# Side-chain replacements in a minibinder against a Frigoribacterium excisionase family protein

## The starting design

The starting design is a 76-residue, three-helix minibinder. Its target is an excisionase family DNA binding protein from an unclassified Frigoribacterium, possibly a single domain of it.

Target sequence: MSAETLPARMTVKQVAAEFGKHPDTVRKACESGELFATQRIKGGRWSIRPDSVDHWLDGTPDPAREAHQRFAATV

Starting design: SDEEEFEEILRAFKKALRIAKEAGIKSENLIQLIYYIMSTVIDYKMGSPEERKKILKELKELVDELEEKLEEALAQ

Backbone model:
């Protein structure tokens, strides 16, 4: 099974396993904002989109982050 | 249908946001939950049909939680 069948939402552990990164690297990227991710509660589990990981690794703008910002501006 | 349920949940979410904003609610936990729900709405819109069904169930639970927390905050 390949990356194209990944779930819409991944944990730090899942991202680390699927993308060949150390969990600490993934977690630090979420915390710094380098990798777009959200938490249900402060200090809790990170929820990460697979396509956001691609953008993080490529260093390209993340459409999901932009969509989130646009939604927040309309409410 | 799932689309009708999504629209109902989205309306409930937006109503809760308006109430929180008008009441001047500044709870960090509430704000965090609101941003998480926004992200979840986006995930629903971008998800496959299979993923949407699972996300819709979670979205209902999150909005229910938001309404409960908002009610608690207003009672203080």
């Amino acid at each position: 099974m390949s990356a194209e069948t990944l779930p819409a939402r991944m944990t730090v552990k899942q991202v680390a396993a699927e993308f060949g990164k150390h969990p600490d690297t993934v977690r630090k990227a979420c915390e710094s904002g380098e990798l777009f991710a959200t938490q249900r509660i402060k200090g809790g589990r990170w929820s990460i989109r697979p396509d956001s990981v691609d953008h993080w690794l490529d260093g390209t703008p993340d459409p999901a982050r932009e969509a989130h910002q646009r939604f927040a501006a309309t409410v | 249908s799932d689309e009708e349920e999504f629209e109902e949940i989205l309306r409930a979410f937006k109503k809760a946001l308006r109430i929180a904003k008008e009441a001047g609610i500044k709870s960090e936990n509430l704000i965090q939950l609101i941003y998480y729900i926004m992200s979840t709405v986006i995930d629903y819109k971008m998800g496959s049909p299979e993923e949407r069904k699972k996300i819709l169930k979670e979205l209902k639970e999150l909005v229910d939680e938001l309404e409960e927390k908002l009610e608690e905050a207003l009672a203080q």

All structures and binding effects described here are computed, and none comes from an experiment.

Binder helix 2 makes most of the contacts. Its M38, V41 and I42, together with F13 and L17 of helix 1, cover a largely nonpolar target patch formed by A67, H68, F71, A72 and V75. Binder Q32 and Y36 lie along the target loop from T38 to K42. Acidic binder residues meet basic target residues: E28 pairs with K42, D43 with R9 and R49, E58 with R9, and E65 with R40.

Each variant is built on and compared with the template, meaning the best design up to that point. Replacements always refer to the binder.

## Helix 2 against the target's loops

Y36F is predicted to be harmless, with no clear gain. Removing the hydroxyl ends a hydrogen bond to target R9, but the ring still lies against target T38, Q39 and R40 and now also meets S47. The ring appears to matter more than the hydrogen bond. The template keeps tyrosine.

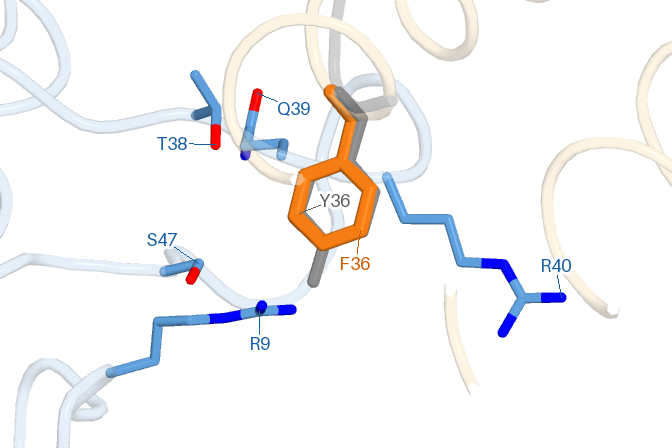
Y36F near target R9, T38, Q39, R40 and S47, with the old side chain gray, the new one orange and target residues blue. These views use one predicted model apiece and draw its polar contacts as dashes; the text follows the consensus of the predictions, so the two can differ.

D43M also leaves predicted binding about the same and is not adopted. Aspartate's salt bridges to target R9 and R49 give way to methionine contacts with both arginines and with target A8. Binder Y36 also gains contact with target R9, and binder I42 with target A64. Salt bridges must pay for the water they displace, which may explain the even exchange.

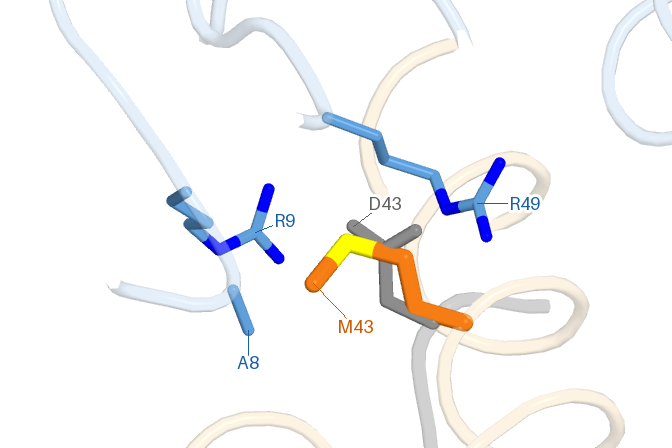
D43M with target A8, R9 and R49.

## The nonpolar patch and its border

I42A is predicted to impair binding severely. Isoleucine rests against target A67 and F71, whereas the alanine variant cannot be placed on the target reliably. A lone methyl group probably leaves too much of this space empty.

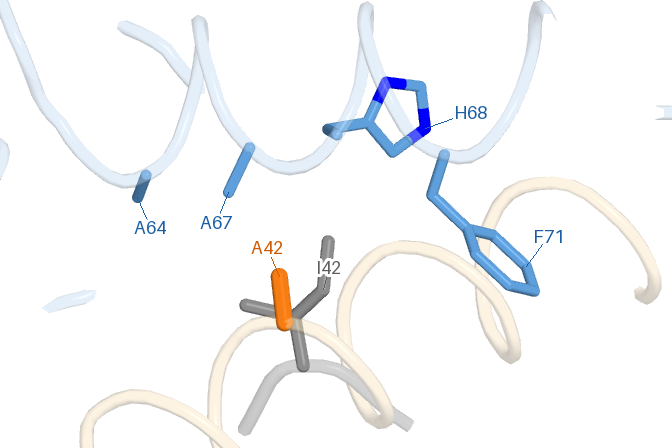
I42A with target A64, A67, H68 and F71.

F13K is likewise predicted to be very harmful. The contact between binder F13 and target F71 brings two aromatic rings together, and with lysine no dependable model of the complex emerges. A charge is probably unwelcome in this nonpolar setting, and losing the ring may also unsettle the binder's own fold.

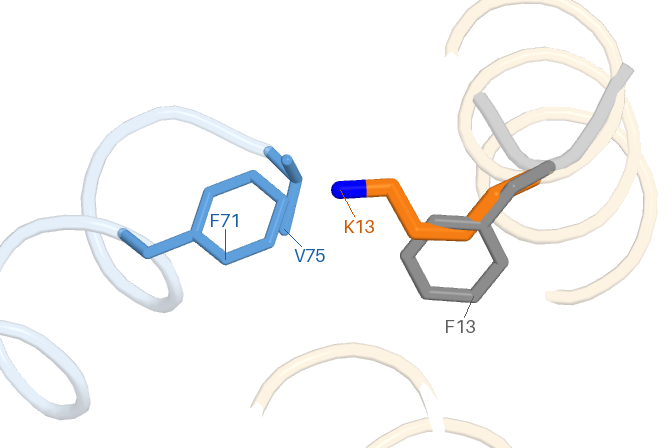
F13K, with the variant laid onto the earlier design's pose, beside target F71 and V75.

The M46L+E65K variant is predicted to bind worse. Leucine only grazes target R49, which methionine lies against, and lysine loses the salt bridge to target R40. Nearby contacts shift too: binder Y36 and T40 move against target R9, while binder E51 leaves target A8. Shorter reach and a reversed charge are both plausible causes.

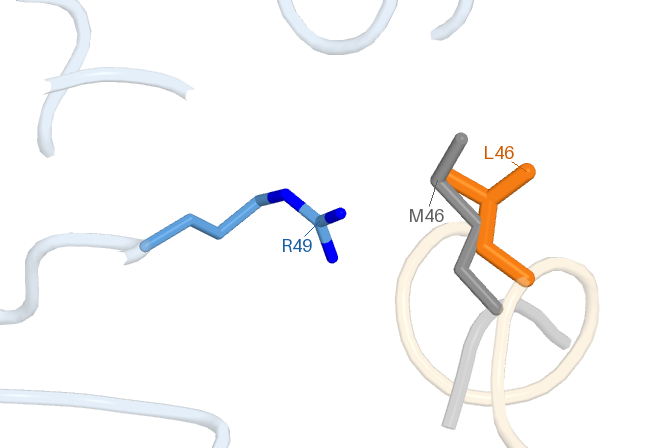
M46L beside target R49.

For M46K+E58K, the prediction is much worse binding, and the binder's placement becomes uncertain. Lysines replace a methionine beside target R49 and a glutamate paired with target R9. Repulsion from these arginines is a reasonable inference, although the two effects cannot be separated.

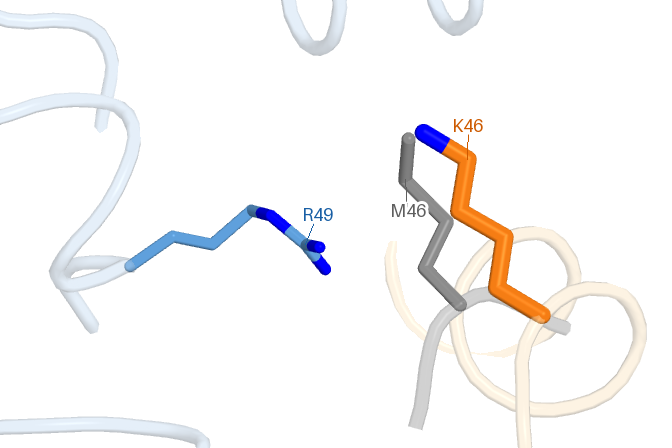
M46K beside target R49.

I42V is predicted to improve binding and becomes the template. Valine keeps the contact with target A67 but trades target F71 for H68. Binder M38 extends to target V75, and binder T40 takes over from D43 in lying against target R9. Given the alanine result, this position seems to need a branched nonpolar group, with the smaller valine perhaps letting the helix settle more closely.

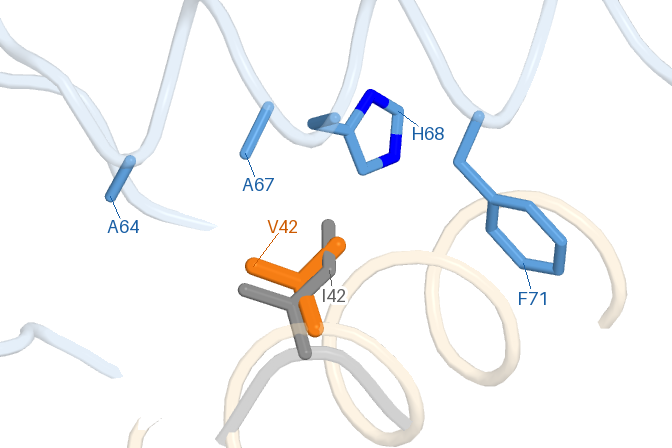
I42V with target A64, A67, H68 and F71.

## Helix 2 and the flanking helices

L17F+L62Y is predicted to be harmful. Position 17 still meets target V75 and position 62 still meets target R40, so the aromatic rings find no new partners. The contacts do not explain the decline, and both leucines stay.

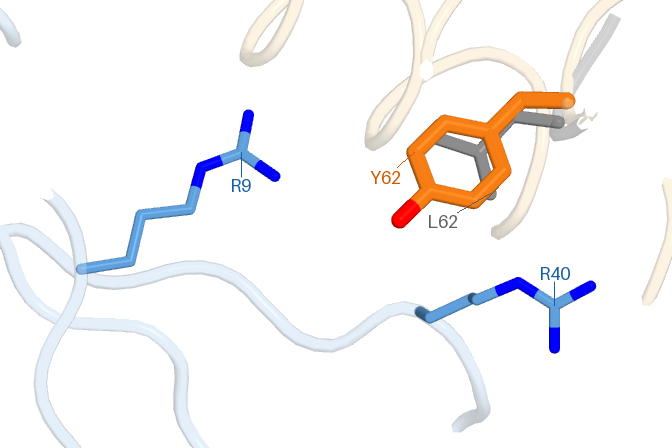
L62Y with target R9 and R40.

M38Q+M46G is predicted to impair binding greatly. Glutamine retains target H68, F71 and A72 but loses V75, and glycine gives up methionine's contacts with target R49 and A64. Hydrogen bonds from binder Y36 to target R9 and from binder S39 to target T38 also vanish. A polar amide on the nonpolar patch could be responsible, as could glycine's missing side chain and tendency to weaken helices.

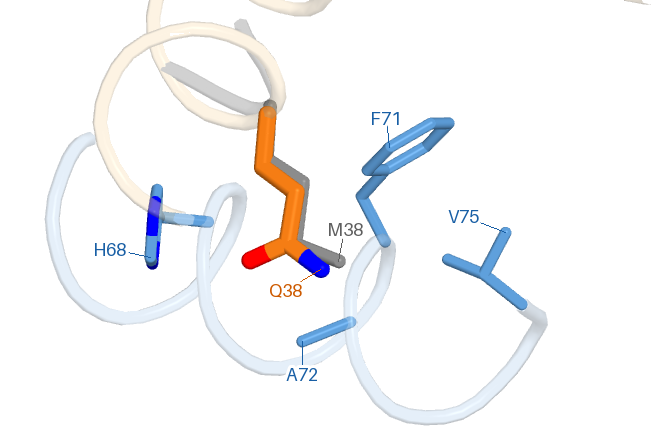
M38Q with target H68, F71, A72 and V75.

With Y35N, the binder is predicted to bind better, and this replacement joins I42V in the template. Tyrosine and asparagine both make a backbone hydrogen bond to target H68, so the contacts offer no clear reason for the gain. The large ring is evidently dispensable, and a compact polar group may fit more easily.

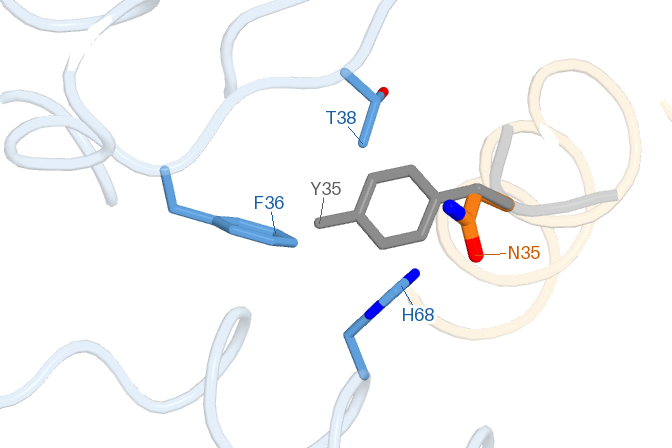
Y35N with target F36, T38 and H68.

M46F+E65R is predicted to bind far worse. Phenylalanine adds target P63 and A67 to methionine's partners, R49 and A64. However, arginine loses the salt bridge to target R40, and binder Y36 and E58 lose their polar bonds to target R9. Broader contact at one position does not ensure a better interface, though either replacement could be at fault.

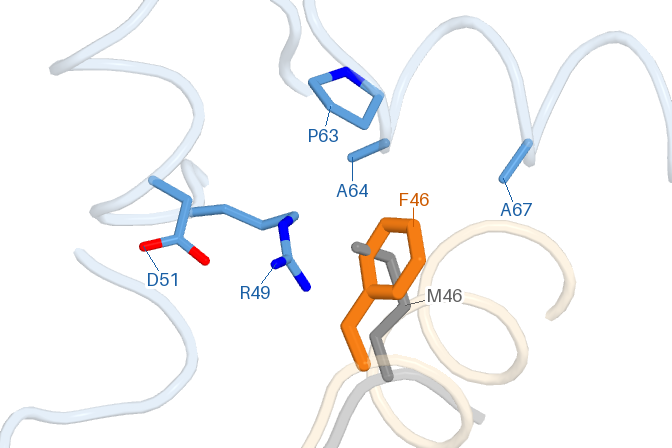
M46F with target R49, D51, P63, A64 and A67.

Y36F, made on the I42V+Y35N template, is again predicted to be neutral. As before, the hydrogen bond to target R9 goes, while the ring keeps its loop contacts and adds target S47. Binder N35 gains a hydrogen bond to target H68. The hydroxyl seems optional in both backgrounds, and tyrosine remains.

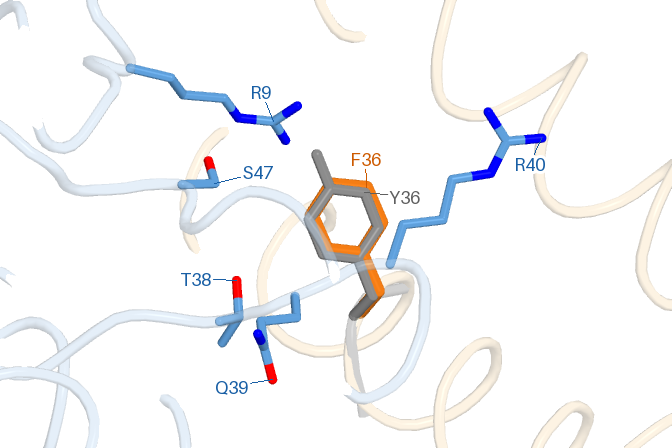
Y36F with target R9, T38, Q39, R40 and S47.

E28D+M46Y is predicted to be very harmful. Aspartate preserves the charge but not the salt bridge to target K42, presumably because it is one carbon shorter. Tyrosine keeps target R49 and loses A64, while binder V42 loses target H68 and binder D43 sits less closely against target R49. The penalty cannot be assigned to either replacement alone.

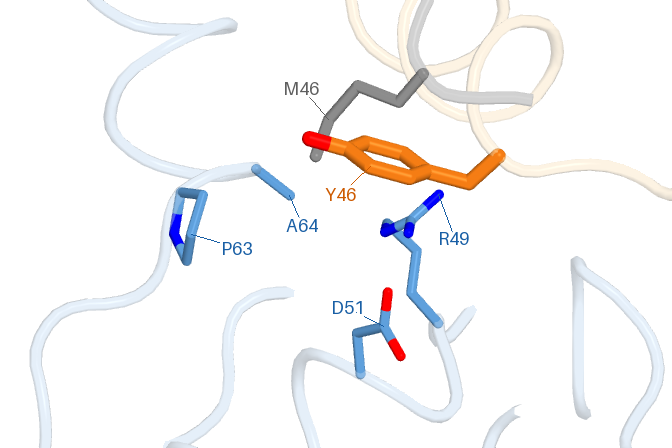
M46Y with target R49, D51, P63 and A64.

## Central and peripheral contacts

The prediction for L10Y+E65L is a large loss of binding. Tyrosine meets target F71 just as leucine does, but the new leucine at position 65 only brushes target R40 and cannot form a salt bridge. That loss is the clearest change, although extra bulk at position 10 may contribute.

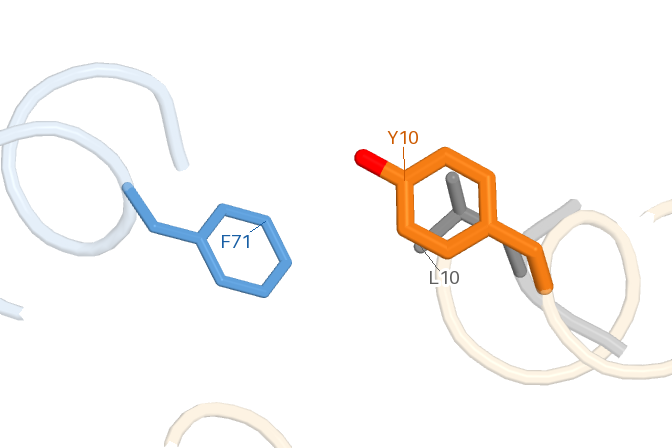
L10Y beside target F71.

M38A on its own is predicted to impair binding sharply. Methionine spans target F71, A72 and V75, while alanine reaches only F71. A long, flexible, nonpolar side chain appears necessary to cover this surface, which also fits the result for the variant containing glutamine.

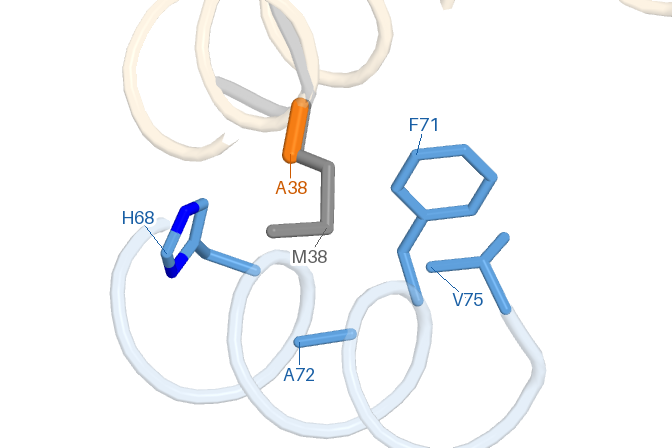
M38A with target H68, F71, A72 and V75.

D43S is predicted to be harmless but brings no clear benefit, so aspartate stays. Serine forfeits the salt bridges and hardly reaches target R9 or R49. Meanwhile, binder N35 gains a hydrogen bond to target H68, and binder V42 meets target A64. Together with D43M, this suggests that these salt bridges contribute little overall.

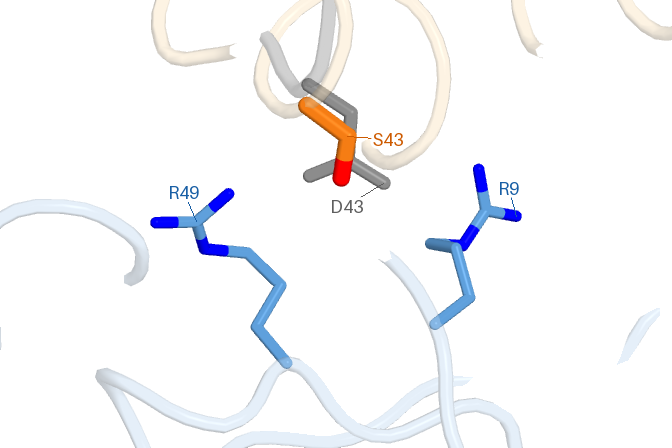
D43S with target R9 and R49.

V42A+E65R is predicted to bind much worse, and its position on the target cannot be modelled with confidence. The replacements remove the valine that meets target A67 and H68 and the glutamate paired with target R40. The earlier I42A result suggests that alanine could be enough to cause this, but the reversed charge may add to it.

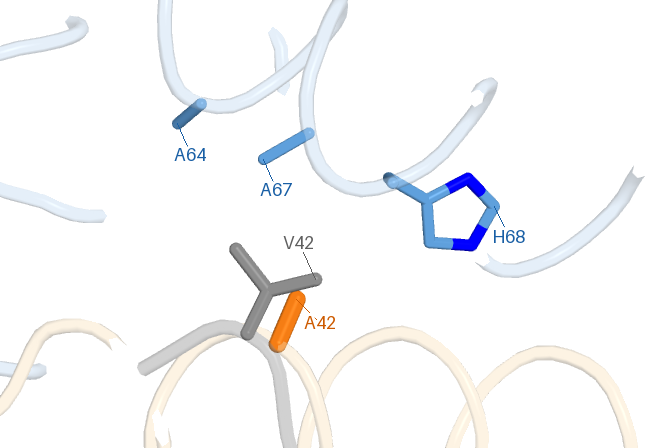
V42A with target A64, A67 and H68.

E65Y is predicted to impair binding. Tyrosine makes no lasting target contact, and binder E58 switches its salt bridge from target R9 to R40. Binder Q32 gains a hydrogen bond to target Q39, while binder S39 loses one to target T38. As a single replacement, this supports a role for glutamate 65, perhaps in satisfying target R40 so that binder E58 can stay with target R9.

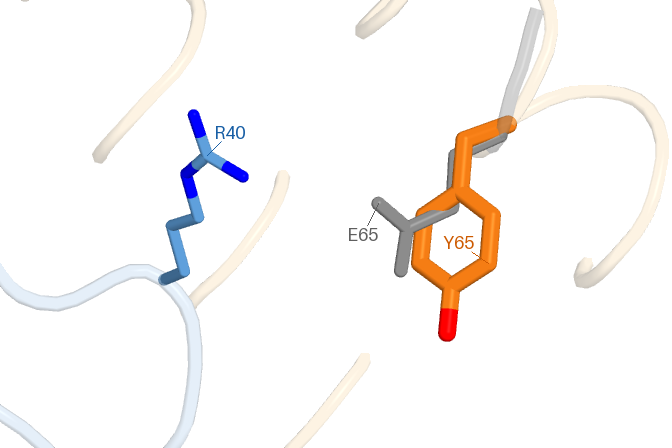
E65Y beside target R40.

S27D+Q32K is predicted to be helpful, and both replacements enter the template. Loop position 27 has no sustained target contact with either side chain. Glutamine 32 bonds to the backbone of target Q39, whereas lysine both hydrogen bonds to that residue and lies along it, keeping the contacts with target I41 and K42. Binder N29 also gains a hydrogen bond to the backbone of target K42. Lysine may fit the loop better, or aspartate may stabilize the start of helix 2; neither is tested alone.

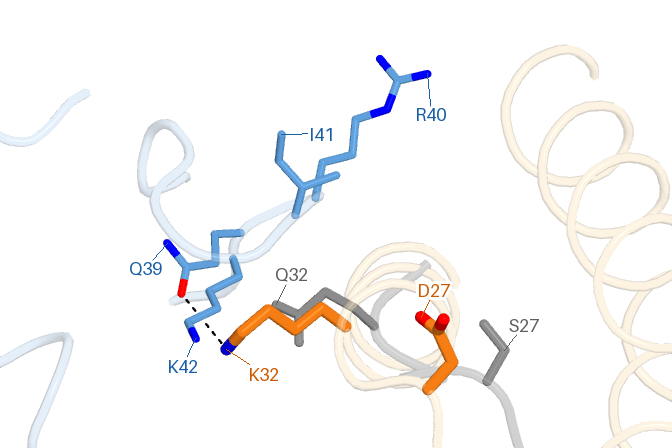
S27D+Q32K with target Q39, R40, I41 and K42.

## The resulting interface

The best design overall carries S27D+Q32K+Y35N+I42V. It is predicted to bind far better than the starting design, and its interface is modelled with confidence.

Final design: SDEEEFEEILRAFKKALRIAKEAGIKDENLIKLINYIMSTVVDYKMGSPEERKKILKELKELVDELEEKLEEALAQ

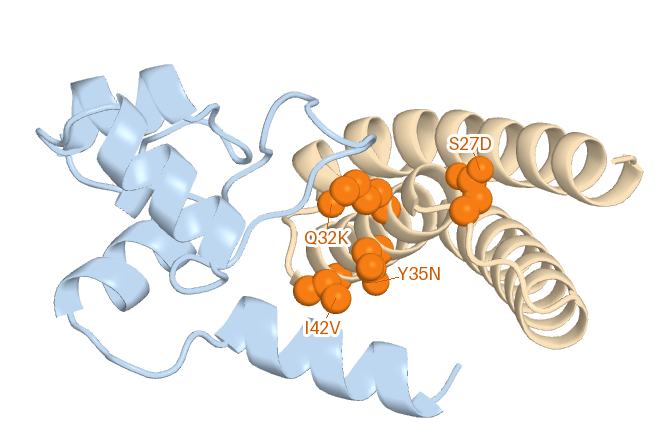
The whole final complex, with the target pale blue, the binder pale orange and the side chains that differ from the start as orange spheres.

On the target patch around F71, the predictions favor well-fitted nonpolar side chains: phenylalanine at binder position 13, methionine at 38 and valine at 42. They argue against alanine at 38 or 42 and lysine at 13. Variants that add aromatic bulk at 10, 17, 46 or 62 all fare worse, although each carries two replacements. Beside target H68, asparagine is preferred to tyrosine at binder position 35.

Along the target's T38 to K42 loop, the predictions accept either tyrosine or phenylalanine at binder position 36 and favor lysine at 32 together with aspartate at 27. They also favor keeping glutamate at 65, opposite target R40. Binder E28, M46 and E58 are best retained too, though that evidence comes only from paired replacements. Binder position 43 is more forgiving and accepts aspartate, methionine or serine. Positive charge is best avoided at binder positions 46, 58 and 65, which face the target's arginines.